Target: putative pterin-4-alpha-carbinolamine dehydratase, possibly one domain of it: MSELAQERCVACRKSAPRVTSGDVAELKPQIPDWMLYEVGGIPRLERIFRFPDFKTALAFTVRVGDLAEAEEHHPMLVTEWGRVTVMWWTHAINGLHRNDFVMAAKTDQLAAEFAERSHDQMR
Starting binder, a nanobody: QVQLVESGGGLVQPGGRLRLSCAASGFTEPIQSFQWYRQSPGTERELVAAILLNLGFADYGDSVKGRFTISRDNAKTTVYLEMNSLKPEDTATYYCSAGTSTPQYWGRGTQVTVSS

Here is the predicted structure of the unmutated complex.
Amino acid sequence: MSELAQERCVACRKSAPRVTSGDVAELKPQIPDWMLYEVGGIPRLERIFRFPDFKTALAFTVRVGDLAEAEEHHPMLVTEWGRVTVMWWTHAINGLHRNDFVMAAKTDQLAAEFAERSHDQMR
Amino acid sequence: QVQLVESGGGLVQPGGRLRLSCAASGFTEPIQSFQWYRQSPGTERELVAAILLNLGFADYGDSVKGRFTISRDNAKTTVYLEMNSLKPEDTATYYCSAGTSTPQYWGRGTQVTVSS
Repeated sequence: MSELAQERCVACRKSAPRVTSGDVAELKPQIPDWMLYEVGGIPRLERIFRFPDFKTALAFTVRVGDLAEAEEHHPMLVTEWGRVTVMWWTHAINGLHRNDFVMAAKTDQLAAEFAERSHDQMR
Repeated sequence: QVQLVESGGGLVQPGGRLRLSCAASGFTEPIQSFQWYRQSPGTERELVAAILLNLGFADYGDSVKGRFTISRDNAKTTVYLEMNSLKPEDTATYYCSAGTSTPQYWGRGTQVTVSS
């Protein structure tokens, strides 16, 4: 569990600066399973979570949605049979803000808790 | 005219190595990132490696982490993918992609086949 998962998101205005290379060097190691890449000049954090079926994948999607509403910071979610792709970036700045790393860390924590409950129910 | 030309693909035995190159030309805006993707028949295109030039950061997909390395030349017009400890499941067409502010550009691909 990373220190980032304990942090709350902050309001981010359109003028807020994107994370720097120094920020990435500090933050990315706390979410090592997320891939940082860029499409059309917009960097993002992405992780794919795998599940046994569509119903379980959809349930996880809903849990990530609840997290996003609680933090008022929202992802792109793609739900397919057996997998959910979660992507974080900050639309207001068309790039990465510290909030995106916070939400990635919270998503990891949620996935670990979700897997534990799902495993227990399958027993 | 913007071009991305991949080279260095070929047939290699399991455990072998290859170095892919992607030469970029014709760009009128600064390139902000290079990425390598791969695709096998019947599968979706998979992001393999990325290097974000403005952030000075390179990242990799889980299936290749520790085996592949993305790098660039000093002129930042050629990107490389060093592939070590190759496995049959690495068999795919490998595509280079380069990003500017907009749009995203793609090469035509180079074939890598890992087989005994």

The structures and binding outcomes below all come out of computation; none of them has been measured.

The first step is p.Gln32Tyr, in CDR1 of the binder. Residues are counted straight along each chain, not by an antibody scheme. In the starting design, Gln32 sits at the edge of the interface, only brushing the target's Glu38 and Gly41. The substitution ranks far worse, so the starting design remains the parent. The model no longer places the binder with confidence, so there are no new contacts to read. One possible reason is size: a bulky aromatic ring may be hard to fit where the old side chain made only light contact.

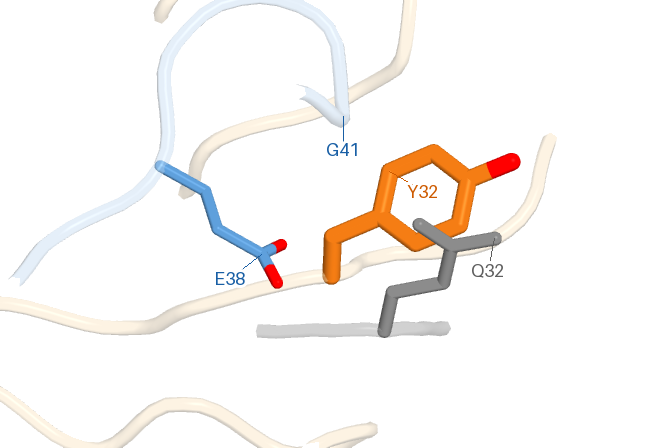
Binder p.Gln32Tyr, with the old side chain in gray, the new one in orange and the target's Glu38 and Gly41 in blue. In every panel, a dashed line is a polar contact in that particular model; the text follows the consensus of the predictions, so the two can differ.

Next comes p.Leu55Arg in CDR2. The parent's Leu55 packs against the target's Thr20, in a loop, and Val24, on a helix. With arginine there, the design ranks far worse and is set aside. No reliable placement comes back. Leucine is greasy and suits a neighbor like Val24, whereas arginine brings a charge that this patch probably cannot satisfy.

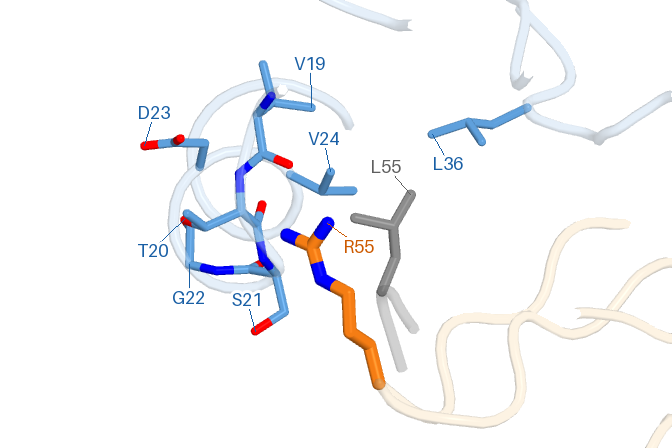
Binder p.Leu55Arg, laid onto the earlier design's pose, with target residues Val19, Thr20, Ser21, Gly22, Asp23, Val24 and Leu36.

The third step returns to position 32 with p.Gln32Lys. The residue being replaced is the same glutamine, lightly touching Glu38 and Gly41 of the target. This version ranks better than the parent and takes its place, so Lys32 is carried forward. The new side chain touches the same two residues just as lightly, while Leu55 of the binder picks up packing on the target's Val19. A positive charge near the acidic Glu38 may help from a distance, though the contacts alone do not settle it.

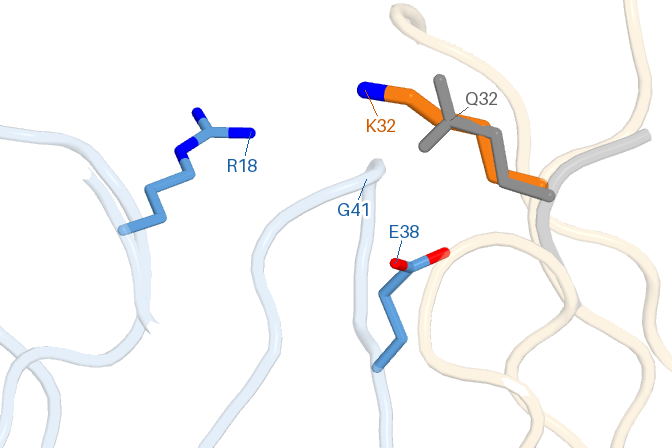
Binder p.Gln32Lys near target residues Arg18, Glu38 and Gly41.

Two CDR2 substitutions now go in together, p.Phe57Asp and p.Asp59Ile. In the parent, Phe57 packs on the target's Val24, Lys28 and Leu36. Asp59 forms a salt bridge with Lys28, packs on Met35 and hydrogen-bonds through its side chain to the backbone of Leu36. The pair is predicted to weaken binding greatly, and the parent stands. The pose is lost, so the two effects cannot be separated. The exchange does, however, remove an aromatic ring from one position and a salt-bridging acid from the other, and either loss could plausibly hurt.

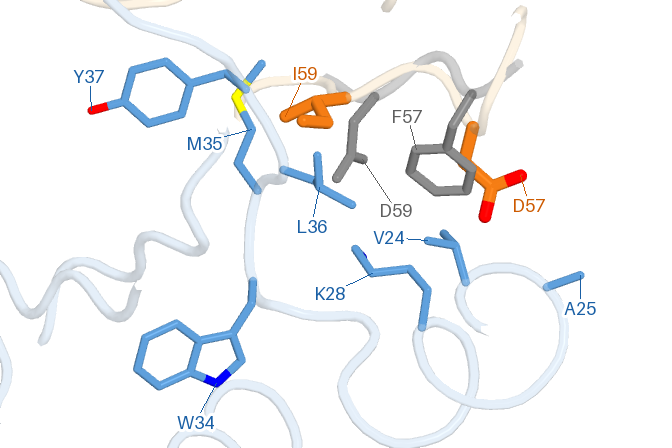
Binder p.Phe57Asp and p.Asp59Ile, laid onto the earlier design's pose, with target residues Val24, Ala25, Lys28, Trp34, Met35, Leu36 and Tyr37.

Attention moves to CDR3 with another pair, p.Ser101Gly and p.Gln104Asp. Ser101 makes slight contact with the target's Gly40, and the side chain of Gln104 hydrogen-bonds to the backbone of that same glycine. Together the substitutions rank far better, and both enter the parent. Asp104 keeps the bond to Gly40's backbone. Gly101 now makes a backbone-to-backbone hydrogen bond with the target's Gly41, a bond that belonged to the neighboring Thr100 before. The small, flexible glycine may let the loop settle more favorably, but the gain belongs to the pair and cannot be divided between them.

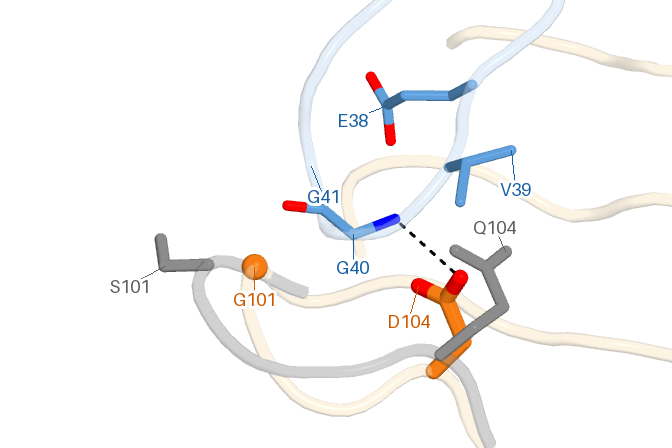
Binder p.Ser101Gly and p.Gln104Asp beside target residues Glu38, Val39, Gly40 and Gly41.

Position 57 is revisited alone, as p.Phe57His. The phenylalanine lies over Val24 and Lys28 on the target's helix and Leu36 on the adjoining strand. Histidine there is predicted to strengthen binding, and His57 joins the parent. It packs on the same three residues, so the contact list does not explain the gain. Histidine is still aromatic but more polar than phenylalanine, which may suit a surface that mixes greasy side chains with a lysine.

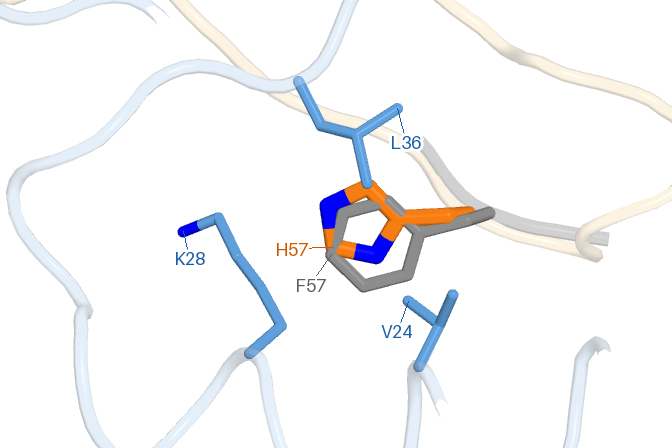
Binder p.Phe57His over target residues Val24, Lys28 and Leu36.

The next substitution is p.Leu55Asn. In the current parent, Leu55 packs on the target's Val19 and Val24. The asparagine design ranks far worse, and leucine stays. Asn55 packs on Ser21 instead of the two valines. Elsewhere on the binder, Ser33 and Gln35 lose their hydrogen bonds to Glu38, and Ala50 no longer packs on Tyr37. A polar amide is likely a poor replacement for a greasy side chain beside valines.

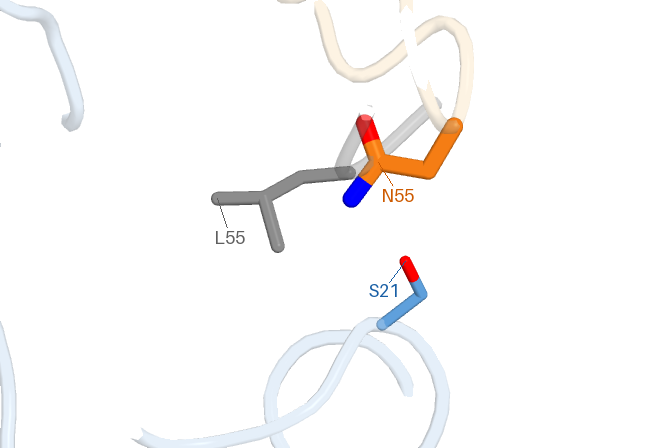
Binder p.Leu55Asn near the target's Ser21, with the old binder laid onto the new pose.

This step pairs p.Lys32Asn with p.His57Asp. Lys32 lightly touches the target's Glu38, and His57 packs on Val24, Lys28 and Leu36. The double substitution ranks far worse, leaving the parent as it was. With no dependable pose, neither change can be blamed separately. An acid at 57 might be expected to attract Lys28, yet any such pull does not rescue the design. The loss of the aromatic ring and of the positive charge at 32 may both count.

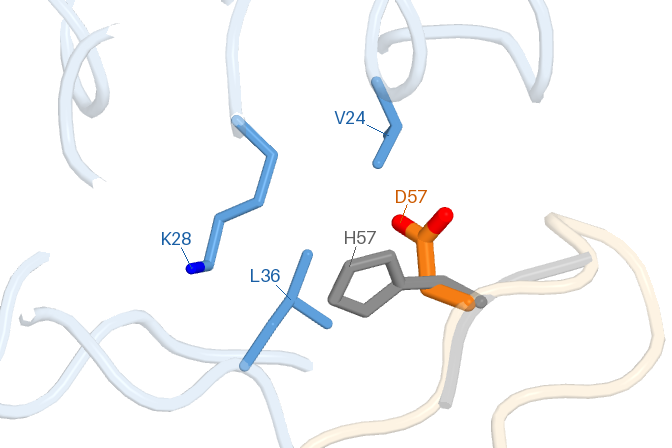
Binder p.His57Asp, laid onto the earlier design's pose, with target residues Val24, Lys28 and Leu36.

Back in CDR3, p.Asp104Lys replaces the aspartate whose side chain hydrogen-bonds to the backbone of the target's Gly40. The lysine design is predicted to bind far more weakly, and Asp104 is kept. The modelled placement becomes unreliable, so the fate of that bond cannot be read. Lysine is longer and carries the opposite charge, and it probably cannot stand in for the compact acid.

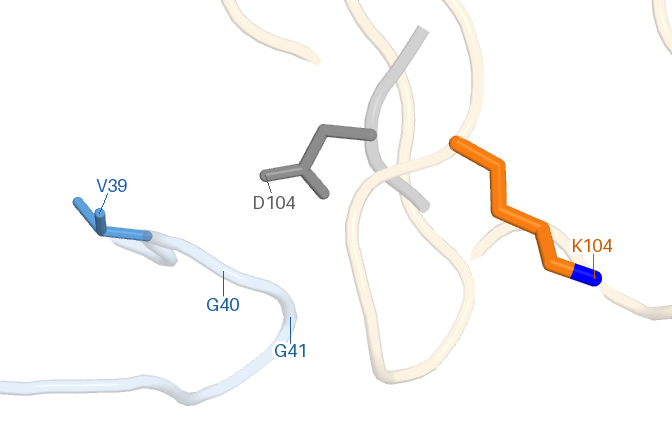
Binder p.Asp104Lys near target residues Val39, Gly40 and Gly41.

Both CDR3 positions then change at once, as p.Gly101Gln and p.Asp104His. The parent's Gly101 holds its backbone-to-backbone bond with Gly41 of the target, and Asp104 its side-chain bond to the backbone of Gly40. The result ranks far worse and is not carried forward. The binder adopts a different pose, in which Gln101 packs on Met35 while His104 packs on and hydrogen-bonds to Glu38. These new contacts evidently do not make up for the old arrangement in the prediction. Larger side chains may not fit the original loop placement, though the pair leaves the cause shared.

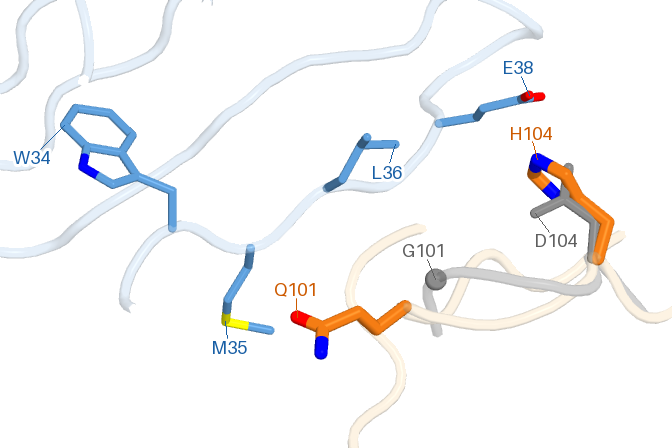
Binder p.Gly101Gln and p.Asp104His with target residues Trp34, Met35, Leu36 and Glu38, the old binder laid onto the new pose.

Another pair follows, p.Lys32Asn and p.Leu52Ala. Lys32 lightly meets the target's Glu38, while Leu52, in CDR2, packs along Leu36, Tyr37 and Glu38 of a strand. This combination falls far below the parent, which is unchanged. No trustworthy pose remains. Cutting leucine down to alanine removes much of the greasy surface that covers the strand, a likely contributor, but the loss of the lysine charge happens at the same time.

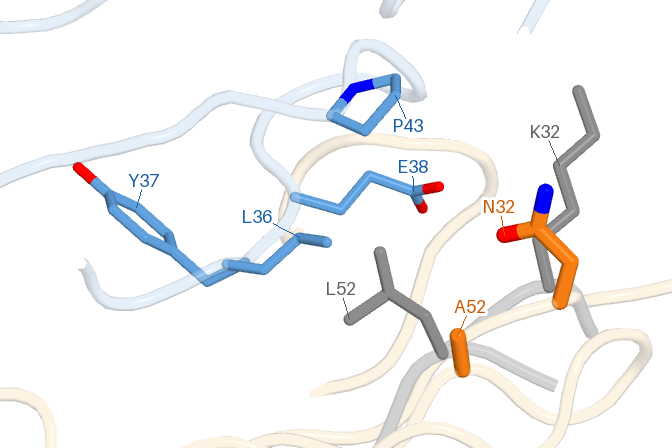
Binder p.Lys32Asn and p.Leu52Ala, laid onto the earlier design's pose, with target residues Leu36, Tyr37, Glu38 and Pro43.

Here p.Leu55Trp is combined with p.Gly101Asn. Leu55 packs on Val19 and Val24 of the target, and Gly101 bonds backbone to backbone with Gly41. The design ranks far worse, and both parent residues stay. Trp55 packs on Ser21, Val24 and Leu36, and Lys32 gains a hydrogen bond to the backbone of Gly41. Against that, Asn101 merely grazes Gly40, and Ser33 and Gln35 both lose their bonds to Glu38. Tryptophan is greasy but much larger than leucine, so crowding is a fair guess, with the change at 101 an equally open suspect.

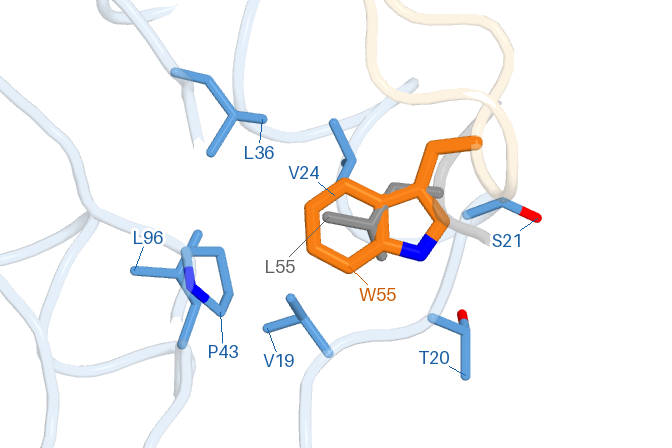
Binder p.Leu55Trp with target residues Val19, Thr20, Ser21, Val24, Leu36, Pro43 and Leu96.

A single CDR2 substitution comes next, p.Ala50Phe. Ala50 is a small residue packed against the target's Tyr37. Phenylalanine in its place is predicted to weaken binding severely, and alanine is retained. The model gives no firm placement for the variant. The likely problem is bulk, since a large ring needs room that a methyl group does not.

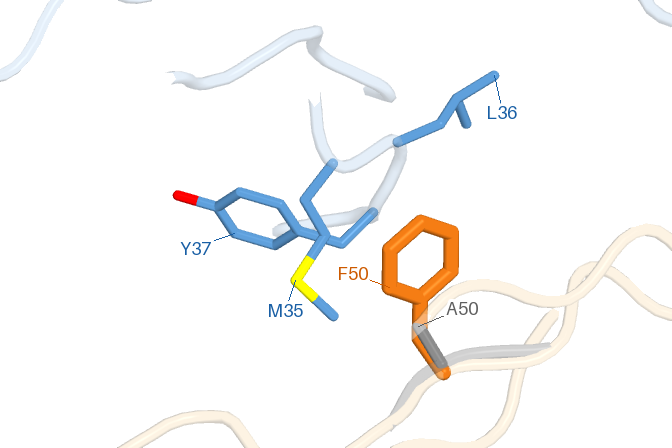
Binder p.Ala50Phe, laid onto the earlier design's pose, with target residues Met35, Leu36 and Tyr37.

Now p.Asp59Val tests position 59 by itself. Asp59 still has its salt bridge to the target's Lys28, its packing on Met35 and its side-chain hydrogen bond to the backbone of Leu36. Valine ranks far worse, and the parent keeps its aspartate. The pose again cannot be trusted. Valine has neither charge nor hydrogen-bonding groups in its side chain, so it can replace neither the salt bridge nor the bond to Leu36.

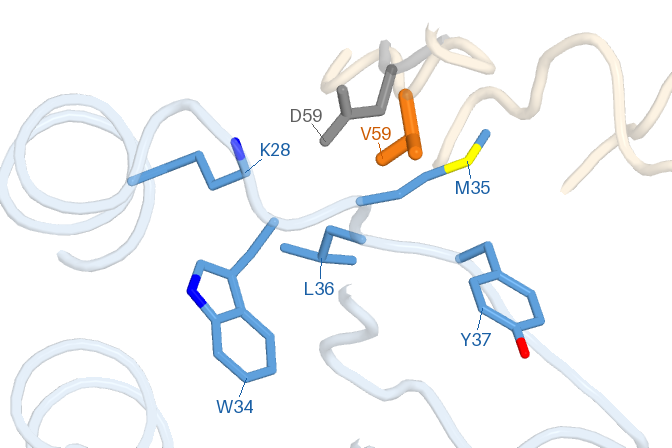
Binder p.Asp59Val, laid onto the earlier design's pose, with target residues Lys28, Trp34, Met35, Leu36 and Tyr37.

The following step is p.Gly56Arg, also in CDR2, where the glycine has only marginal contact with Ser21 on the target's helix. The arginine design ranks about level with the parent, so it is not adopted. Arg56 does pack on Ser21, but the extra contact brings no predicted gain. Position 56 probably lies where a long side chain is tolerated without adding much.

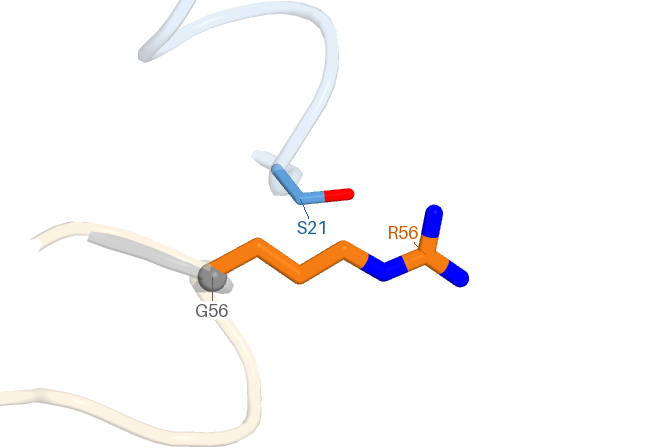
Binder p.Gly56Arg beside the target's Ser21.

In CDR1, p.Ser33Phe replaces a serine that both hydrogen-bonds to and packs on the target's Glu38. This variant ranks far worse, and Ser33 remains. The pose shifts, Phe33 makes only slight contact with Glu38, and Leu52 loses its packing on that residue. A large, nonpolar ring cannot replace the serine's hydrogen bond, and its size may be what displaces the binder.

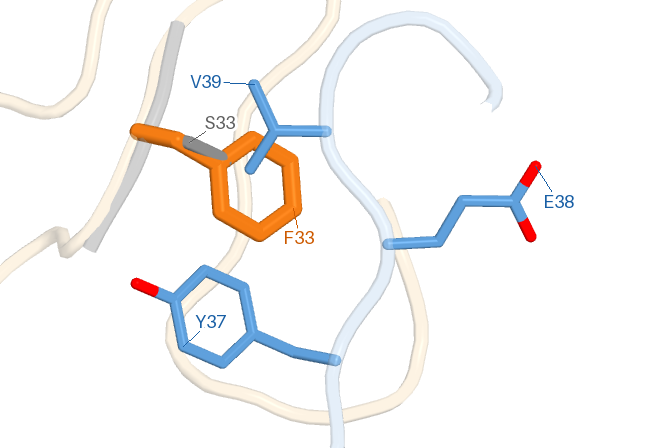
Binder p.Ser33Phe with target residues Tyr37, Glu38 and Val39, the old binder laid onto the new pose.

CDR3 receives p.Gly99Asp. The parent's Gly99 lies close to the target's Glu38 with very little contact. With aspartate, the design is predicted to bind much less well, and the glycine stays. No confident arrangement emerges. Placing a negative charge near an acidic residue is likely to be repulsive, and the added side chain also takes up space that glycine leaves free.

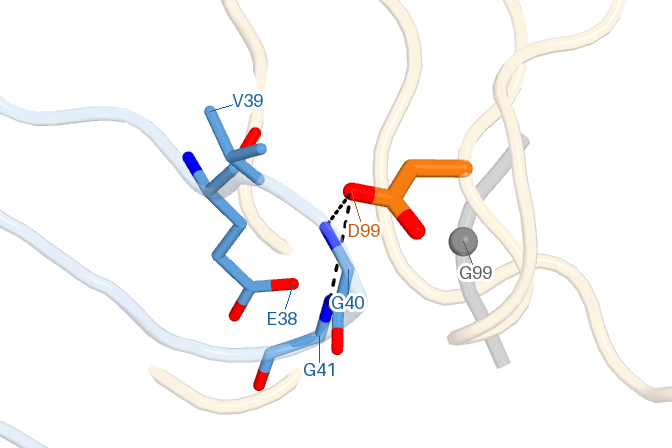
Binder p.Gly99Asp near target residues Glu38, Val39, Gly40 and Gly41.

Position 33 is tried once more, with p.Ser33Gln. Serine's hydrogen bond to Glu38 and its packing there are again what is at stake. Glutamine ranks worse, a plain drop though not as large as the one with phenylalanine, and serine is kept. Gln33 still packs on Glu38, but its side chain now hydrogen-bonds to that residue's backbone. Keeping a polar group apparently is not enough, and the longer side chain may fit less well than the compact serine.

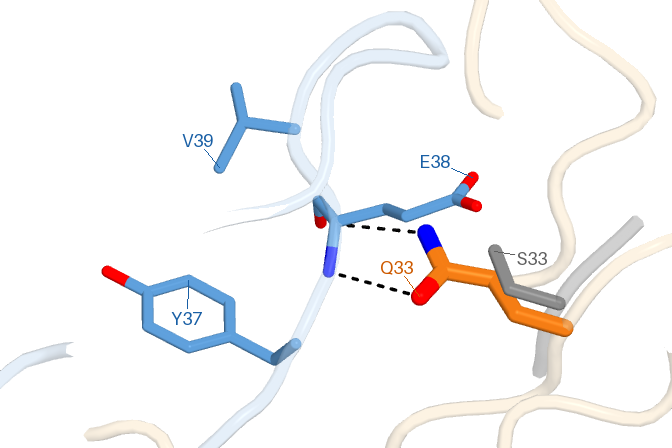
Binder p.Ser33Gln with target residues Tyr37, Glu38 and Val39.

The best design overall is therefore the parent that took shape with p.Phe57His. It carries p.Gln32Lys, p.Phe57His, p.Ser101Gly and p.Gln104Asp, and it ranks far better than the starting binder.

Final binder: QVQLVESGGGLVQPGGRLRLSCAASGFTEPIKSFQWYRQSPGTERELVAAILLNLGHADYGDSVKGRFTISRDNAKTTVYLEMNSLKPEDTATYYCSAGTGTPDYWGRGTQVTVSS

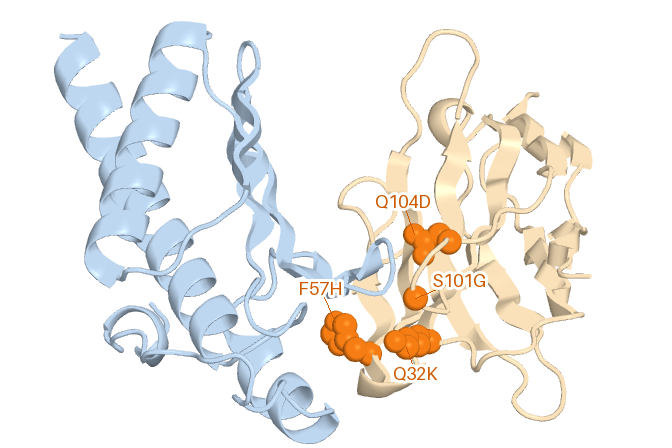
The whole final complex, with the target in pale blue, the binder in pale orange and the side chains that differ from the start as orange spheres.

Taken together, the predictions favor a binder that covers the target's Met35 to Glu38 strand, reaches the helix at Val24 and Lys28, and closes over the loop at Gly40 and Gly41. In CDR2, position 55 wants a medium-sized greasy side chain: leucine outranks arginine and asparagine, and tryptophan also fails, though alongside another change. Position 59 wants aspartate, for Lys28 and the backbone of Leu36. Position 57 favors an aromatic residue, histidine above phenylalanine; aspartate fails there, but only in company. Alanine suits position 50, where phenylalanine is too much. Leucine at 52 looks useful for covering the strand, although its only test is a shared one.

Around Glu38, the predictions favor a small polar serine at 33, a lysine at 32 and no added acid at 99. In CDR3, glycine at 101 with aspartate at 104 is the favored pair. Lysine at 104 is clearly disfavored, while the separate worth of Gly101 remains untested. What to avoid is bulk at 33 and 50, charge or polarity at 55, and the loss of the acid at 59. Extra contact alone is no guide either, as arginine at 56 shows.